The target was a DUF1934 domain-containing protein from Bacillus.

Target sequence: MPLDMTVDIDLKMQINGMSLFERDVEGLADSIDQKRTVKIHLSTVITNDEEKEEFELVLFGEYFEKGGSVYLKYTEVQEEGTVRTIVKMSGEEAVILRNGAVKSRLVFDKNHPMSGSYDSPYGTLLLNTITRNMDRYTYSEKPLNGRLALTYDLFMQGKFLGIYSLTITFKEVKNV

Starting binder sequence: MERHIKRFFLTRKGGYEYYLALSFEKDDDDELTVTRYTYRERDDDPDDVELLSRRTVTVDLNL

Predicted starting complex, target first:
């Protein structure tokens, strides 16, 4: 069907754009000399059919800035391998990239539905996000701190997965 | 029908270890069933496993 062919082309273009973006961000993170160590607190609430799930993760990572964008980078060591995560915040957009034992990309824009991906054992799955709310701030003076709060609808292969509320806070580790 | 399970440690809190697991099952019609589990285990009794949540979705691998 002609419509199906159009969707396939769009997906391939989105995946290619994502792959190139992921390479650029990881290369940038490795080359930045002015990285600052931060304590990162992540909280996720997932709502589906009036049921809620809550997750919390506290870890240490790196903060850096480039080209007007703010980045967080952290690493998780899992039984399946290492997972490296980069959170990019720019204007009214945000990107969460994961690579390693998990390969995924989530993209958020206050004004537009966005496409992302998750690499499953059976191939790359299309993710879509519809951002309901995005609030963020960054105070880059000492002490460095900031917050990203997202509420969004998540879809996988066109199927609704739930309403996600993600809050990330970070604060520079003091060494005096 | 093959089944893949990926497990992720989340955190240790209050004498428990918390985990997330993803299960992927594909059938003969290229439908993929993805199940997300969250559960916890006691540090001093790993046979004491408590399921905290289960969510299942079935998607078509051919959009």

All structures and outcomes described here were computed predictions, and none was tested by experiment.

The first candidate changed the binder's F to L at position 8 and V to A at position 57, and scored below the starting design. Binder F8 had rested against target Q78 and V102, and binder V57 against target K159 and L161. With both side chains smaller, the binder could not be placed reliably. Lost packing was a plausible cause, though neither edit could be blamed alone. The starting design remained the incumbent.

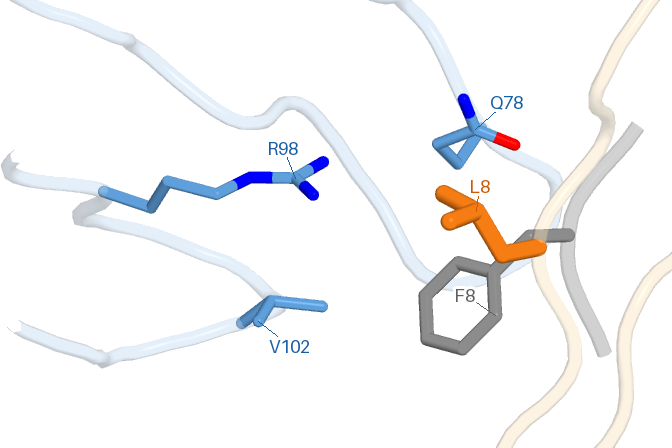
F to L at binder position 8 near target Q78, R98 and V102, with the old side chain gray, the new one orange and the target's residues blue. Dashes in these pictures mark polar contacts in a single prediction; the description keeps to bonds found in a majority of the models.

Changing L to R at position 22 and L to M at position 63 left the score about level. Binder residue 22 only grazed target Y118 in either form. Binder M63, at the end of the chain, kept leucine's contact with target Q157 and also reached G158. Neither edit was retained.

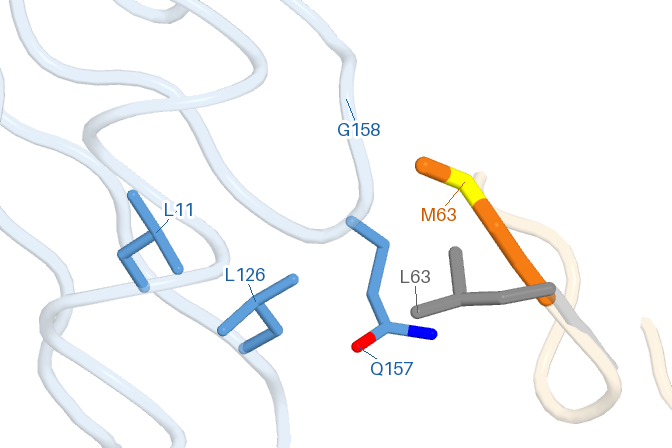
L to M at binder position 63, with target L11, L126, Q157 and G158.

A candidate with K to Q at position 6 and R to K at position 55 roughly tied with the incumbent and was set aside. Binder Q6 exchanged contact with target E80 for a hydrogen bond to target Y118. Binder K55 lay against target L161, giving up arginine's salt bridges to target E51 and E53. Those bridges were apparently either dispensable or offset by the new contacts.

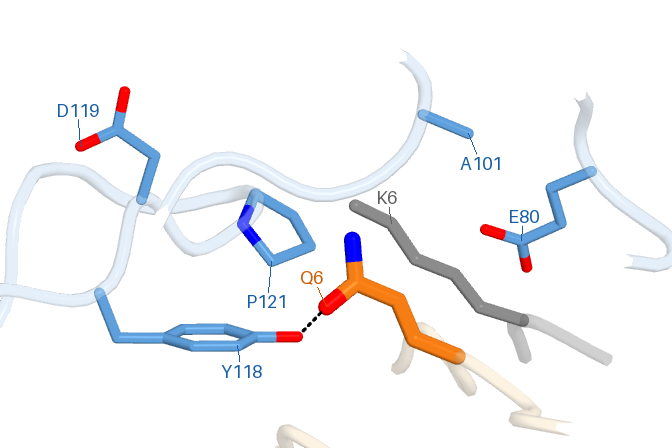
K to Q at binder position 6, with target E80, A101, Y118, D119 and P121.

The combination of E to A at position 2, K to A at position 6, L to I at position 10 and K to A at position 26 scored far below the incumbent. Binder E2 and K26 had met target Y122, binder K6 had touched target E80 and P121, and binder L10 had lain on target F55. No dependable arrangement emerged for the edited complex, so the damage could not be traced to any one contact.

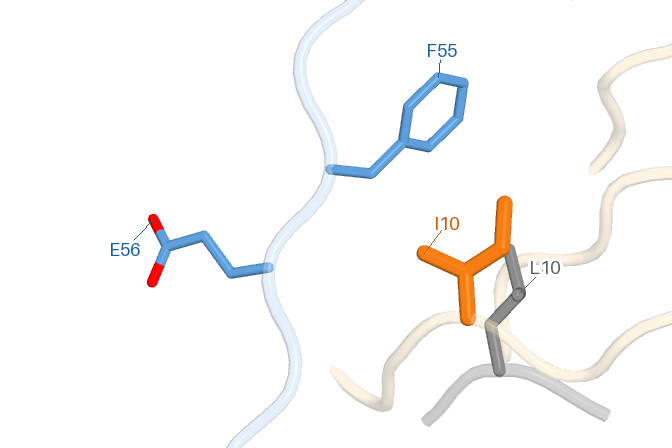
L to I at binder position 10, with target F55 and E56.

Edits of R to A at position 3 and K to R at position 13 made no appreciable difference to the score. Binder R3 had only brushed target Y122, leaving alanine little to lose. Binder R13 formed a salt bridge with target E56, which lysine had scarcely reached, but the pair brought no net gain and the incumbent stayed.

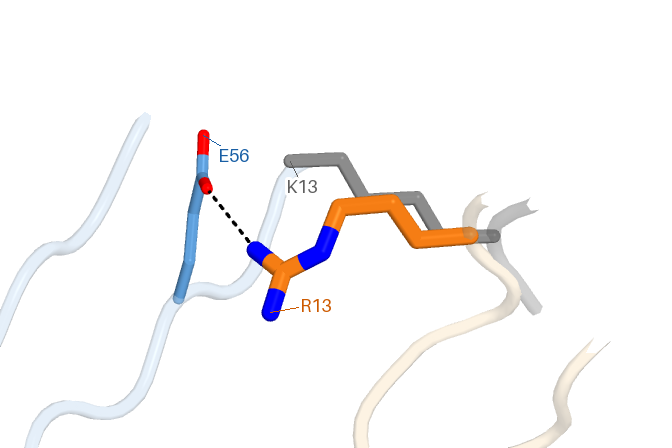
K to R at binder position 13, with target E56.

The single edit of F to K at position 9 was superior by the score and gave a new incumbent. Both residues made a backbone hydrogen bond to target Q78, so the local contact did not explain the gain. Farther along this first strand, however, binder T11 gained a backbone-to-backbone hydrogen bond with target E56, and both bonded to and packed against target V58. Lysine may have helped indirectly, by letting the binder's strand settle beside the target's.

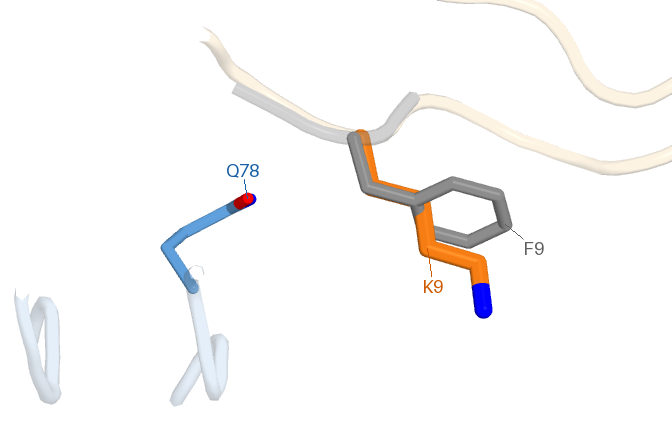
F to K at binder position 9, with target Q78.

Changing L to F at position 32 produced a candidate far inferior by the score. Binder L32 had nestled against target Y122 and L125, and with phenylalanine there the binder's placement became uncertain. Since both side chains are hydrophobic, the likely difficulty was shape: a larger, rigid ring may not have fitted where leucine did.

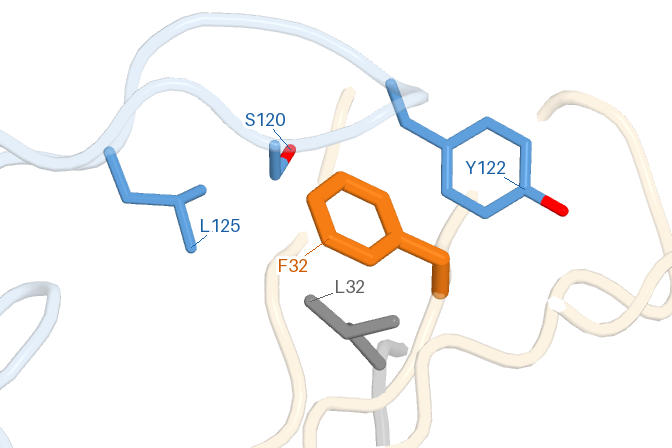
L to F at binder position 32, with target S120, Y122 and L125.

With K to L at position 9 and T to D at position 11, the next candidate scored below the incumbent. Binder L9 touched target L57 but lost the backbone bond to target Q78. Binder D11 still hydrogen-bonded to the backbone of target E56, yet the direct pairing of the two backbones disappeared, as did the salt bridge from binder K13. A carboxylate beside the acidic E56 may have been unfavorable, although that edit was not tried alone.

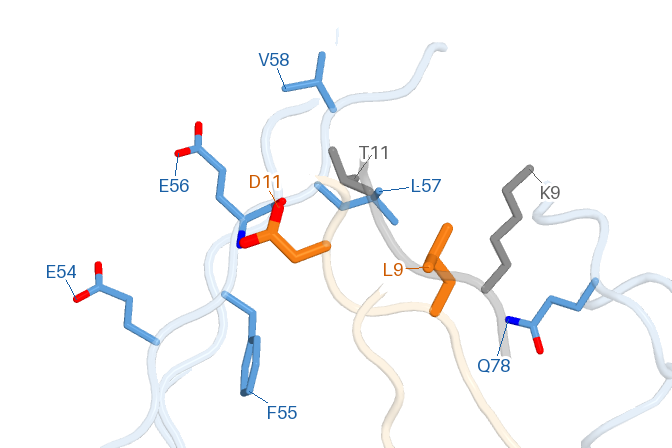
T to D at binder position 11 and K to L at position 9, with target E54, F55, E56, L57, V58 and Q78.

On its own, F to N at position 8 was inferior by the score. Binder N8 hydrogen-bonded to target Q78 but no longer reached target V102. Binder K9 also lost its backbone bond to target Q78, and binder T11 its hold on target V58. The small amide seemed unable to steady the strand as the larger side chain had.

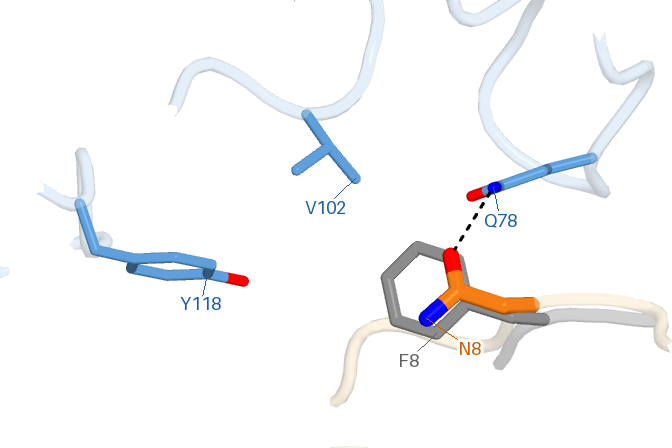
F to N at binder position 8, with target Q78, V102 and Y118.

The edit of H to K at position 4 scored on a par with the incumbent and was not kept. Lysine lay against target P121 and Y122 just as histidine had, which suggested that its methylene chain could stand in for the ring.

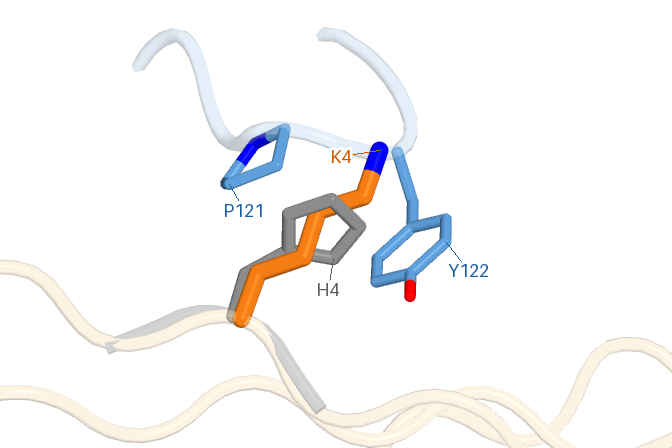
H to K at binder position 4, with target P121 and Y122.

Another candidate joined T to M at position 11, K to T at position 13, V to W at position 57 and V to Q at position 59, and scored far below the incumbent. Binder T11 and K13 had held the target strand around E56, while the valines had covered target M156, Q157, K159 and L161. Two separate patches were thus altered at once, and the resulting complex was too uncertain to show which mattered.

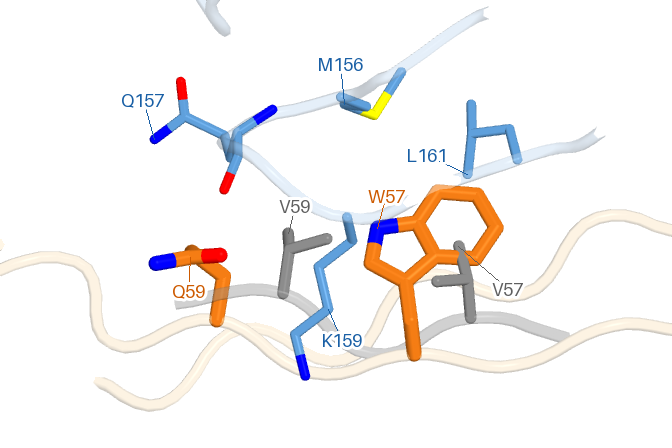
V to W at binder position 57 and V to Q at position 59, with target M156, Q157, K159 and L161.

Together, K to R at position 6, F to M at position 8, F to L at position 24 and R to K at position 36 were far inferior by the score. Binder F24 had spanned target Y118, S120, P121 and Y122, of which leucine reached only Y122. Binder K36 kept the salt bridge to target E53 but lost target F55 and Y164, and contact with target V102 passed from binder residue 8 to R6. The reduced coverage at positions 24 and 36 was a reasonable, though unisolated, explanation.

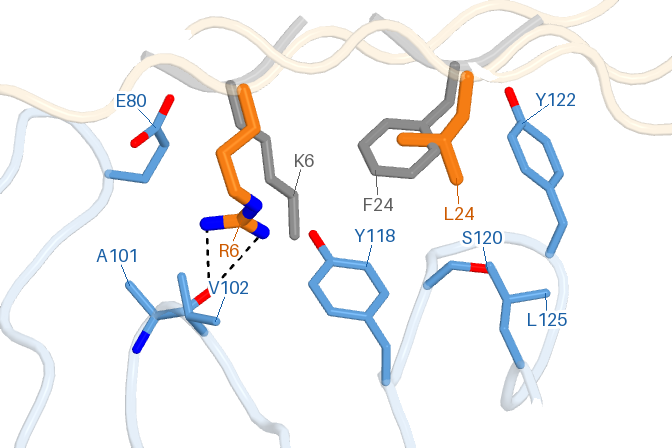
K to R at binder position 6 and F to L at position 24, with target E80, A101, V102, Y118, S120, Y122 and L125.

Changing only R to Q at position 36 put the candidate far below the incumbent. Arginine had combined a salt bridge to target E53, packing against target F55 and a hydrogen bond to target Y164. Glutamine, shorter and neutral, held only Y164, and binder T11 lost its backbone pairing with target E56. Both charge and reach probably counted here.

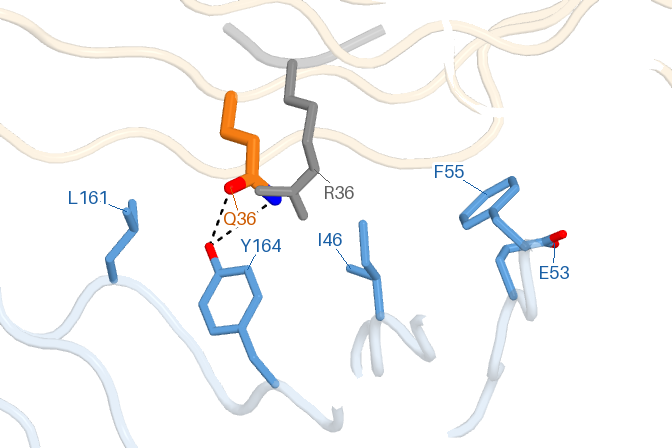
R to Q at binder position 36, with target I46, E53, F55, L161 and Y164.

A candidate carrying T to H at position 38 and L to F at position 63 scored above the incumbent and replaced it. Binder H38 rested on target F55, as threonine had. Binder L63 had only skimmed target Q157, whereas F63 lay against target L126, Q157 and G158. The broader aromatic contact was the more visible change, but either edit could have contributed.

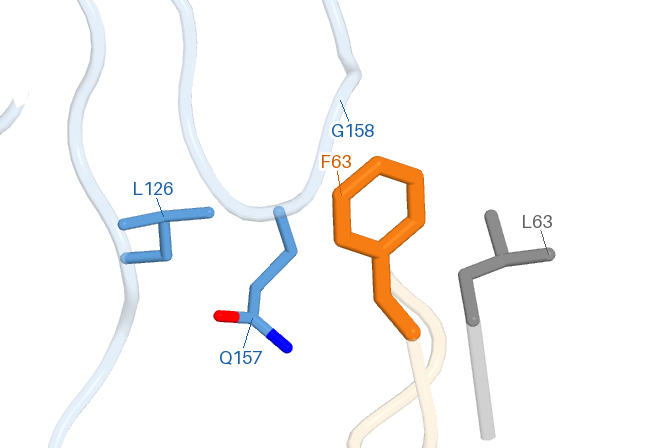
L to F at binder position 63, with target L126, Q157 and G158.

The set of R to K at position 7, F to R at position 8, T to I at position 11 and H to L at position 38 was superior by the score, and all were carried forward. Binder K7 kept a salt bridge to target E79 and added a backbone bond to target E80. Binder R8 still lay along target Q78 and formed a salt bridge with target E76, despite the nearby positive charge of target R98. Binder I11 preserved the backbone pairing with target E56 and packed against target V58, while binder L38 made only glancing contact. A better match to the acidic surface may have helped, though no edit was isolated.

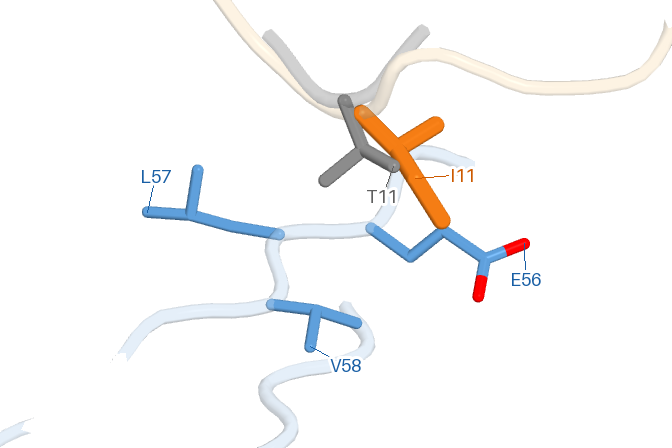
T to I at binder position 11, with target E56, L57 and V58.

The lone edit of L to I at position 10 scored below the incumbent. Either isomer touched target F55, but neighboring binder I11 lost its backbone bond with target E56. Branching closer to the main chain at position 10 may have nudged the strand out of alignment.

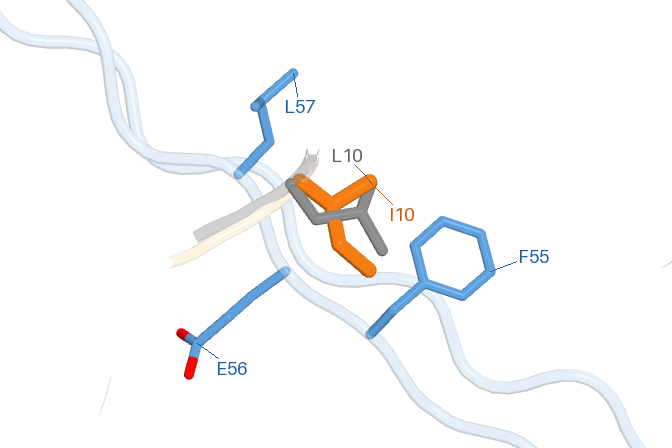
L to I at binder position 10, with target F55, E56 and L57.

The best design overall was therefore the incumbent with K7, R8, K9, I11, L38 and F63. It scored far above the start, and its interface was predicted with confidence.

Final binder sequence: MERHIKKRKLIRKGGYEYYLALSFEKDDDDELTVTRYLYRERDDDPDDVELLSRRTVTVDLNF

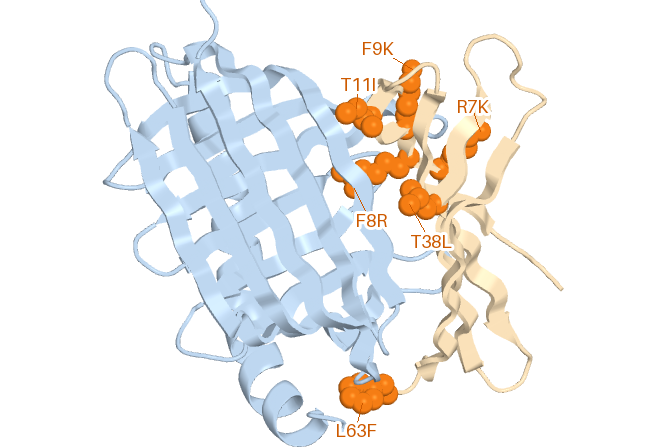
The whole final complex, with the target pale blue, the binder pale orange and side chains that differ from the start as orange spheres.

The predictions favored a binder whose first strand paired with the target backbone at E56, with leucine at position 10 and threonine or isoleucine at 11. Lysine outscored phenylalanine at binder position 9. Positive side chains at binder positions 7 and 13 suited target E79 and E56, and position 8 did best with a large residue along target Q78, either phenylalanine or an arginine reaching target E76. Arginine at binder position 36, facing target E53, was strongly preferred to glutamine.

The favored hydrophobic contacts placed binder F24 and L32 around target Y122, binder valines 34, 57 and 59 along the target stretch from M156 to L161, and binder F63 beside target L126, although among these only position 32 was edited alone. The predictions argued against an aromatic ring at binder position 32, a short polar residue at 8, isoleucine at 10 and loss of charge at 36. Less certainly, they also disfavored an acid at 11, a smaller residue at 24 and departures from valine at 57 and 59.